Nanobody design against a DUF4160 domain-containing protein

The target is a DUF4160 domain-containing protein from Longimicrobium sp.

Target sequence: MPVIIREGSWRIWIHTDDHGRPHVHVYRRGARAKILLPTAGAPAGVLSRRAMTDRDAVAAVALVEVYAEELMSAWRRIHGLSETD

Starting nanobody, numbered sequentially along the chain: QVQLQESGGGLVQAGGSLRLSCAASGRTSDLIIVGWFRQAPGKEREFVAAIIFIIDIAKYVDSVKGRFTISRDNSKNTVYLEMNSLKPEDTAVYYCGAVDYYSHGFRYPEGYDYWGQGTQVTVSS

In silico complex, binder last:
Amino acid sequence: MPVIIREGSWRIWIHTDDHGRPHVHVYRRGARAKILLPTAGAPAGVLSRRAMTDRDAVAAVALVEVYAEELMSAWRRIHGLSETD
Amino acid sequence: QVQLQESGGGLVQAGGSLRLSCAASGRTSDLIIVGWFRQAPGKEREFVAAIIFIIDIAKYVDSVKGRFTISRDNSKNTVYLEMNSLKPEDTAVYYCGAVDYYSHGFRYPEGYDYWGQGTQVTVSS
């Protein structure tokens, strides 16, 4: 599974077998989180996290917001959805 | 409740360098993004660079990569844009903007809550 975004110690992945609302997996030094991609009227949000401090979770959400357009495009491409969904 | 003031603009020959400063005052502890935009005569305001504080990332428009560097003062409240290898195409009014909540995109002026008054950069051939 390719790393979609690399920023310093941060890695963002999109899993090919995930379903439901668009989300990404964010990793840093053994910490991990699932983060919902932002949609119209709703910012990115944490679905779950493991071994991640509150500060790192805020940073992970900010990182997803920074790359939101790229991540949504990649999500749609990987799961076969149109850009208009 | 946040005020921004740019400085450091001026006239410089092609190939030259300038450093712009964006000084922030007021309730600056909540700022998460500071960005630089520019507007040339007859053109729309365009993204140049941004620094995202909480994750310490800088992003640039492709046309300035390798020439411009955005950074901040460790003592707080000032963001710099170092501009090297300047070209006549870089001539514009440069604006800094700031965000204290998550926005839809750091590349779009509409996502910024606070703006400075602008500083003119003129690059002669």

Every structure and effect described here is a computed prediction, with nothing measured.

1. Claim: the I55V/K59M/R107W variant and the starting design bind the target about equally. True or false? Prediction: false; the variant binds worse. In the starting binder, I55 in CDR2 rests against target A59, A62 and L63, while K59 (CDR2) and R107 (CDR3) make no lasting contact. The variant cannot be placed reliably, so its contacts offer no explanation.

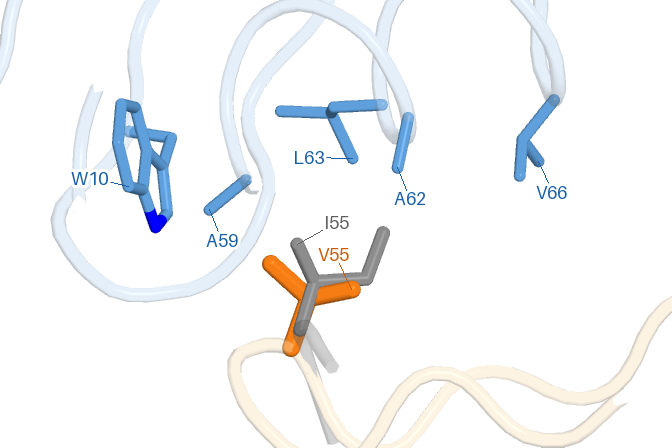
I55V near target A59, A62 and L63, with the old side chain gray, the new one orange and target residues blue. Only one of the repeated predictions is pictured each time, with dashes for its possible hydrogen bonds; a bond that most other predictions lack is treated as absent in the text.

2. What does I57V/F106L/R107H do to affinity for the target? Prediction: it lowers it. Binder I57 in CDR2 lies against target E7, and F106 in CDR3 against target V66. Both replacements are smaller and may reach less well, but the variant's position is too uncertain to tell. The starting design stays.

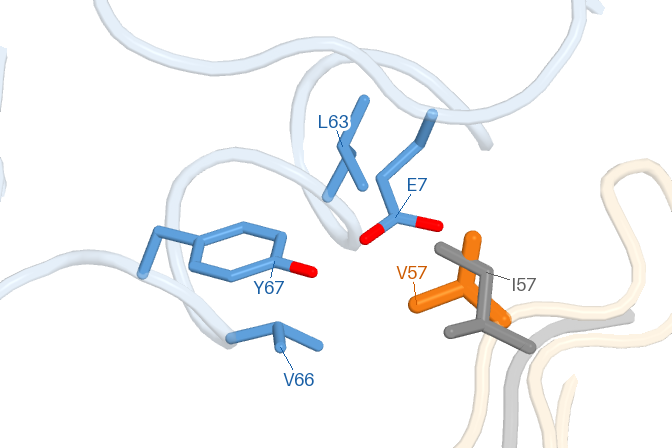
I57V near target E7, V66 and Y67.

3. Would the I32H/R107W/Y108L variant be a stronger or a weaker candidate? Prediction: much stronger. None of these binder positions held a steady contact before. Now W107 lies against target E65, H32 in CDR1 grazes target V58, and L108 still has no firm partner. Elsewhere, binder Y101 meets target V58, Y102 hydrogen-bonds to target E65, and K59 bonds to the backbone of target V66. The broader interface probably explains the gain, and all three mutations carry forward.

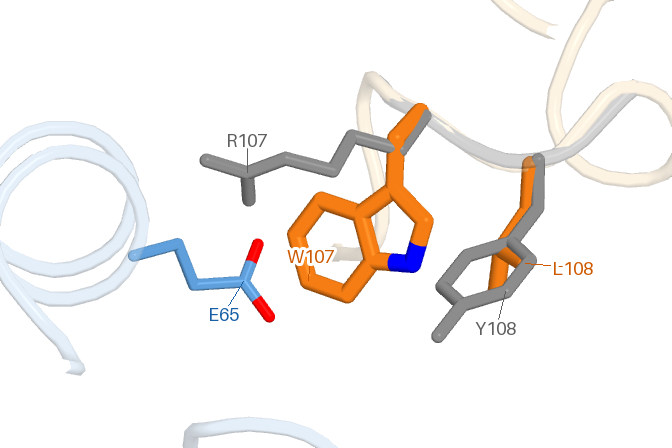
R107W and Y108L with target E65, the old binder overlaid on the new pose.

4. Does S103R/H104G/F106Y, all in CDR3, reduce affinity? Prediction: no, it raises it. The binder's light touch at 103 moves from target V61 to P43. Binder H104 pressed on target P43, whereas G104 only skims P43, V61 and E65. Y106 keeps the contact with target E65 but gives up V66, against which binder K59 now rests. Binder W107 gains target P38 and a hydrogen bond to the A40 backbone, perhaps because glycine lets CDR3 settle closer. This becomes the best design so far.

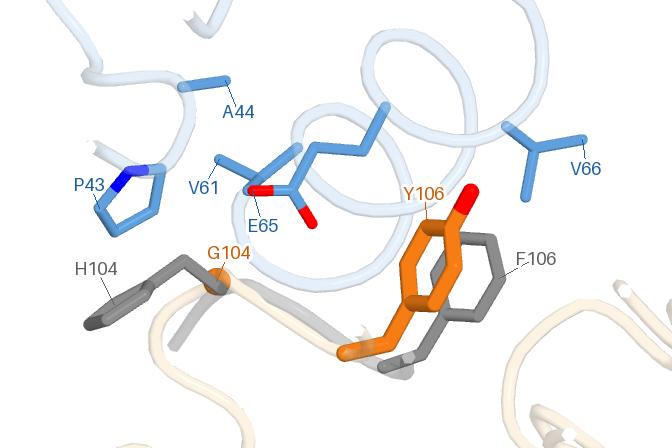
F106Y and H104G near target P43, V61, E65 and V66.

5. What happens to binding with I55V/Y102W/W107F? Prediction: it gets much weaker. Binder Y102 covers target V58 and A62 while hydrogen-bonding to E65, and W107 spans target P38, P43 and E65 while bonding to the A40 backbone. Tryptophan lacks tyrosine's hydroxyl, and phenylalanine lacks tryptophan's ring NH, so both bonds may be at risk. No dependable pose is available to check this.

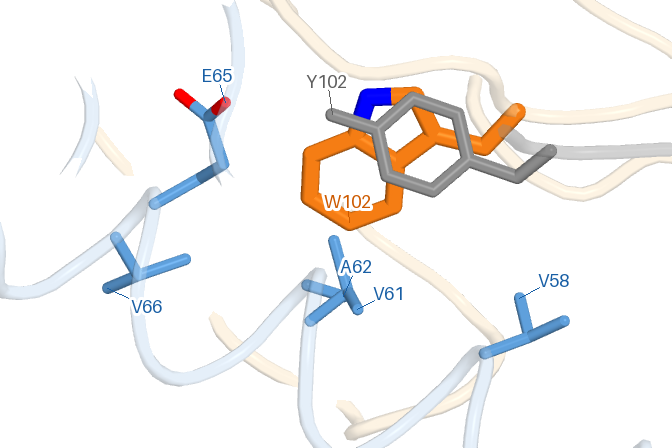
Y102W near target V58, A62 and E65.

6. True or false: I52L/I55H/W107P makes the nanobody a weaker binder. Prediction: true, by a wide margin. Binder I52 in CDR2 only brushes target A62 and V66. H55 brings a polar ring to the hydrophobic patch that I55 covers, and P107 has neither tryptophan's broad face nor its hydrogen-bond donor. Either could be costly, though the variant finds no convincing placement.

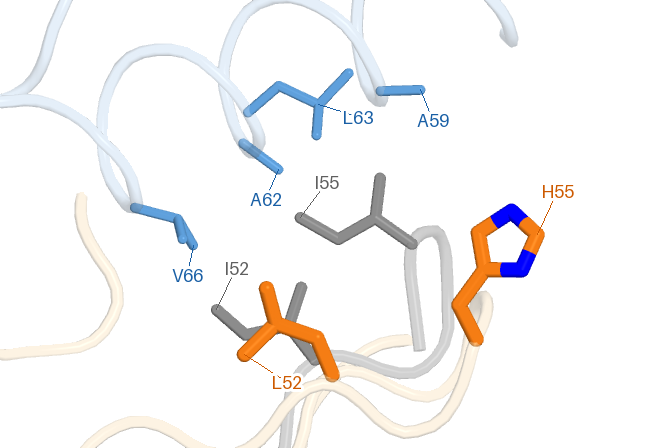
I55H and I52L near target A59, A62, L63 and V66, the variant overlaid on the earlier pose.

7. Claim: the Y101R/G105H/Y106L variant and the best design so far bind about equally. True or false? Prediction: false; the variant binds far worse. Binder Y101 rests on target V58, while the G105 backbone bonds to target E65 and Y106 leans on it. Removing two rings and adding bulk at the glycine may disrupt CDR3, but the resulting pose is uncertain.

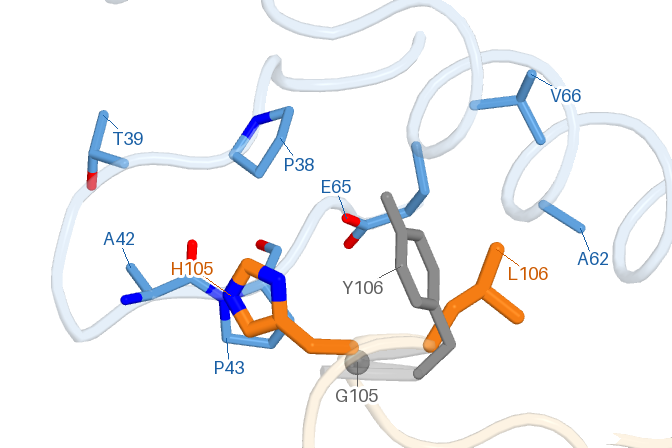
G105H and Y106L near target P43, E65 and V66.

8. What does I57L/G105A/Y106W do to affinity? Prediction: it lowers it sharply. Binder position 57 trades target V66 for E7, A105 retains the backbone bond to target E65, and W106 touches target V66 as well as E65. However, binder W107 loses target P38 and its bond to A40. The added bulk in CDR3 may unseat this neighbor.

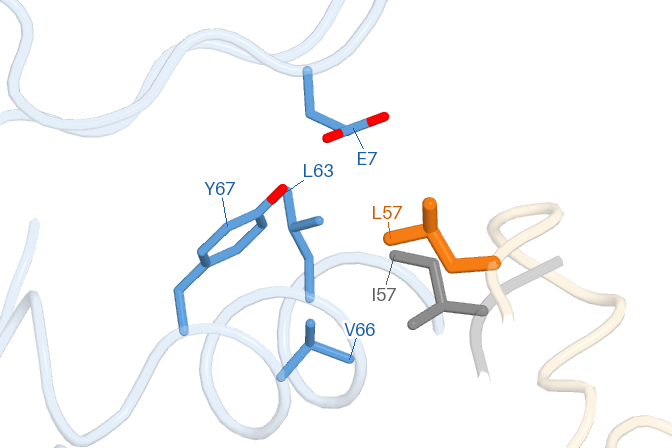
I57L near target E7 and V66.

9. Would the I55V/Y102R/G105A variant be a stronger or a weaker candidate? Prediction: much weaker. Binder V55 keeps target A59 and L63 but misses A62. R102 retains none of tyrosine's contacts with target V58, A62 and E65, although its charge could complement glutamate. Binder A105 keeps its backbone bond and adds target P43, and L108 adds target A42, but these gains seem unable to replace the tyrosine.

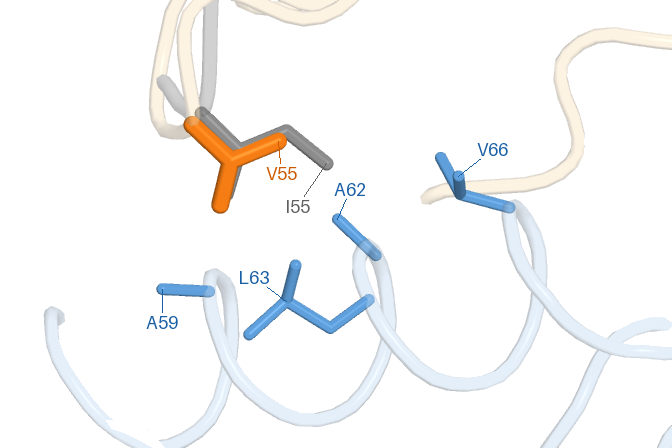
I55V near target A59, A62 and L63.

10. Does I55M/Y106N/L108I reduce affinity? Prediction: yes, greatly. The binder gets a more flexible side chain at 55, loses the ring beside target E65, and changes the branching at 108, where leucine by now rests on target G41. Without a trustworthy pose, the cause remains open.

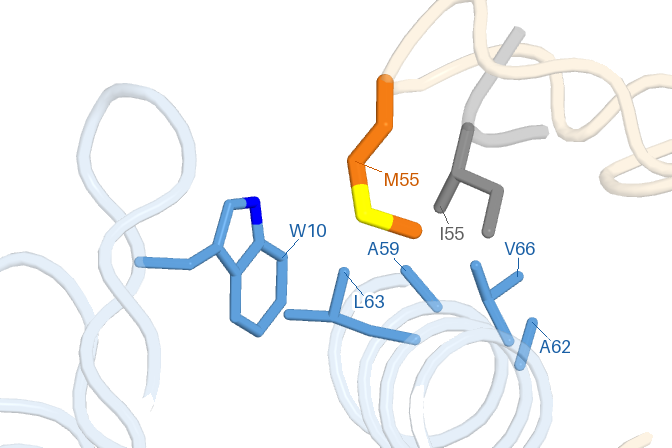
I55M near target A59, A62 and L63.

11. What happens to binding with I55L/G104H/Y106F? Prediction: it weakens considerably. Binder L55 touches the same three target residues as isoleucine. H104 returns to target P43, and F106 to target E65 and V66. The gains of step 4 disappear: binder K59 no longer rests against target V66, and W107 loses target P38 and A40. This suggests that G104, Y106 or both help seat their neighbors.

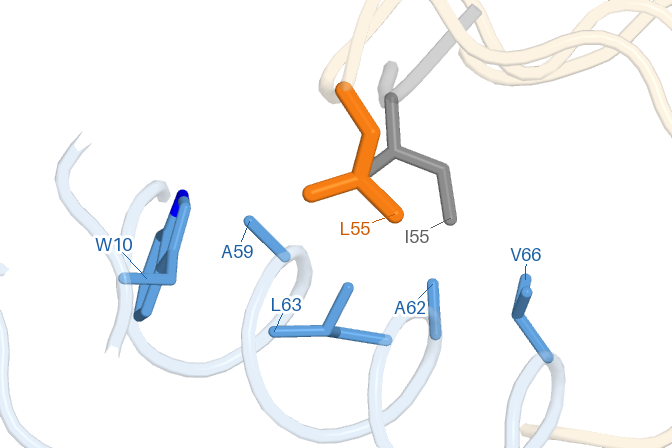
I55L near target A59, A62 and L63.

12. True or false: Y101F/Y102K/L108D makes the nanobody a weaker binder. Prediction: true, much weaker. F101 keeps the ring that meets target V58, but K102 removes the one over target V58 and A62, and D108 puts a charge where leucine touched target G41. Lost nonpolar contact is a plausible cause, though no pose is firm enough to show it.

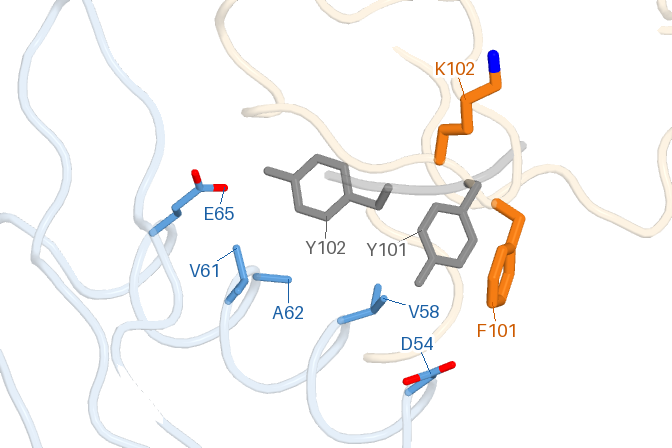
Y102K and Y101F near target V58, A62 and E65, the variant overlaid on the earlier pose.

13. Claim: the H32F/I54F/L108D variant and the best design so far bind about equally. True or false? Prediction: false; the variant binds worse. Binder F32 takes over target V58 and A62 from I54 in CDR2, while F54 turns to target W10 and A59. Binder I52 and I57 gain target V66 and Y67, respectively, but I55 loses target A59 and A62. D108 leaves target G41, and binder W107's bond moves from the A40 backbone to G41. The larger rings appear to displace existing contacts.

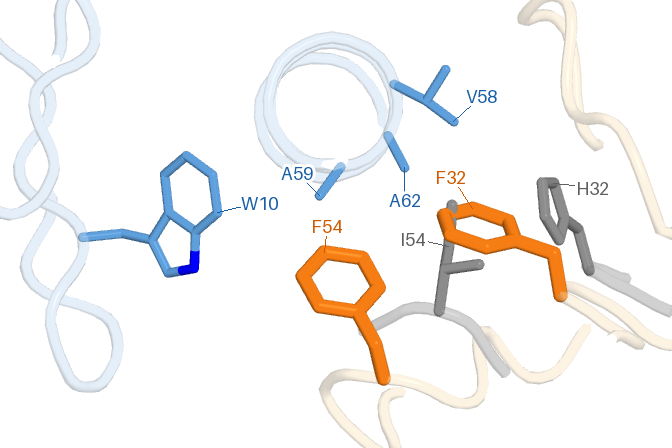
I54F and H32F near target W10, V58, A59 and A62.

14. What does I55V/I57K/G111E do to affinity? Prediction: it raises it. Binder V55 holds target A59, A62 and L63, so valine can serve here. K57 preserves the contact with target V66 and adds a salt bridge to E7 and a hydrogen bond to Y67. E111 in CDR3, previously out of contact as glycine, grazes target P43. The lysine is the likeliest contributor, though binder framework residue D62 now sits near the like charge of target E69. All three mutations carry forward.

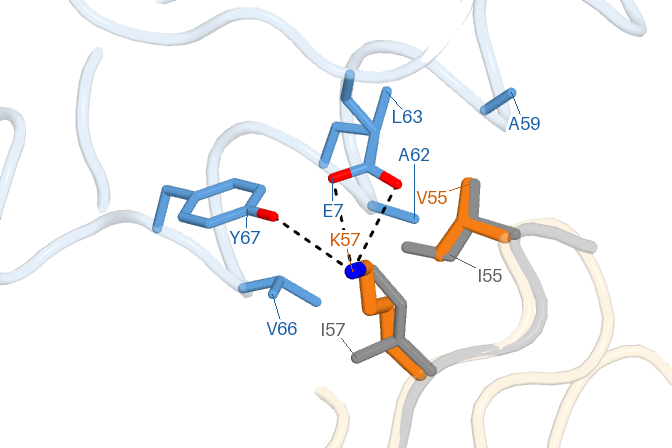
I55V and I57K near target E7, A59, A62, L63, V66 and Y67.

15. Would the K57I/Y106F/L108R variant be a stronger or a weaker candidate? Prediction: far weaker. Binder I57 touches target E7 and V66 but cannot form lysine's polar bonds. F106 adds target V66, while R108 only skims the target G41–P43 stretch on which leucine lay. Binder I54 gains target R55, but W107 loses target P43 and its bond to A40. Both CDRs seem to lose part of their grip.

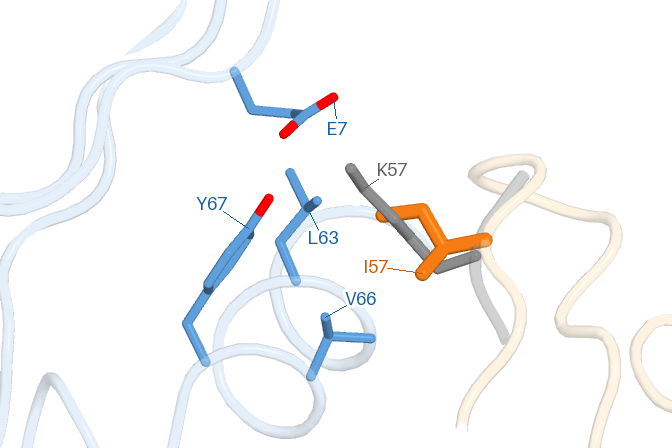
K57I near target E7, V66 and Y67.

16. Does K59M/Y106R/W107H reduce affinity? Prediction: yes, substantially. Binder M59 touches target E65 and V66 but loses the bond to the V66 backbone. R106 hardly reaches target E65, and H107 keeps none of tryptophan's contacts. Binder L108 also leaves target G41 and P43, and V55 leaves A62. New contacts from binder H32 to target V58 and I52 to target A62 apparently cannot make up for this.

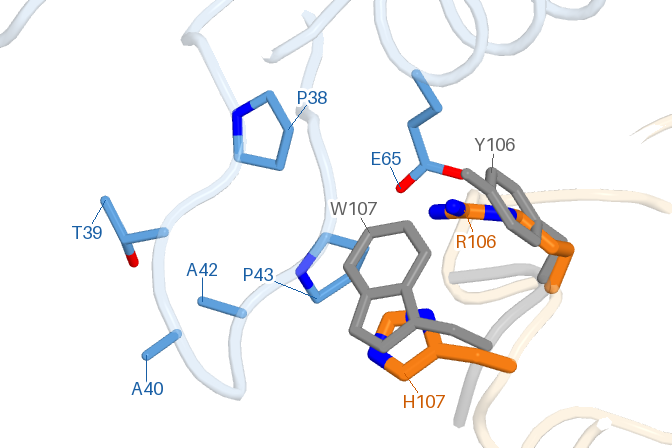
W107H and Y106R near target P38, A40, P43 and E65.

The best design overall comes from step 14. It has a confidently modelled interface and is predicted to bind far better than the start, carrying I32H/I55V/I57K/S103R/H104G/F106Y/R107W/Y108L/G111E.

Final sequence: QVQLQESGGGLVQAGGSLRLSCAASGRTSDLHIVGWFRQAPGKEREFVAAIIFIVDKAKYVDSVKGRFTISRDNSKNTVYLEMNSLKPEDTAVYYCGAVDYYRGGYWLPEEYDYWGQGTQVTVSS

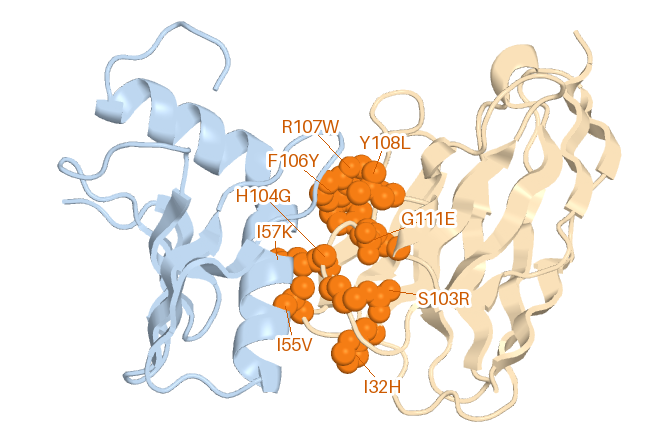
The final complex, with the target pale blue, the binder pale orange and side chains that differ from the start as orange spheres.

No mutation is tested alone, so individual roles are inferred. On the target's V58–V66 helix, the predictions favor compact hydrophobic side chains at binder 54 and 55, with tyrosines at 101 and 102. They favor lysine at binder 57 for target E7 and Y67, and at 59 for the V66 backbone. Around target E65, they favor the hydrogen bonds from binder Y102 and the G105 backbone, alongside G104 and Y106. For the target's P38–P43 loop, they favor tryptophan at binder 107, which both covers the prolines and donates a hydrogen bond, and leucine at 108.

The predictions argue against positive charges at binder 102 or 106, despite the nearby glutamate, as well as either charge at 108, extra bulk at 104 or 105, and smaller replacements for W107. New contacts seem to be worth little when they come at the expense of that tryptophan's hold on the target loop.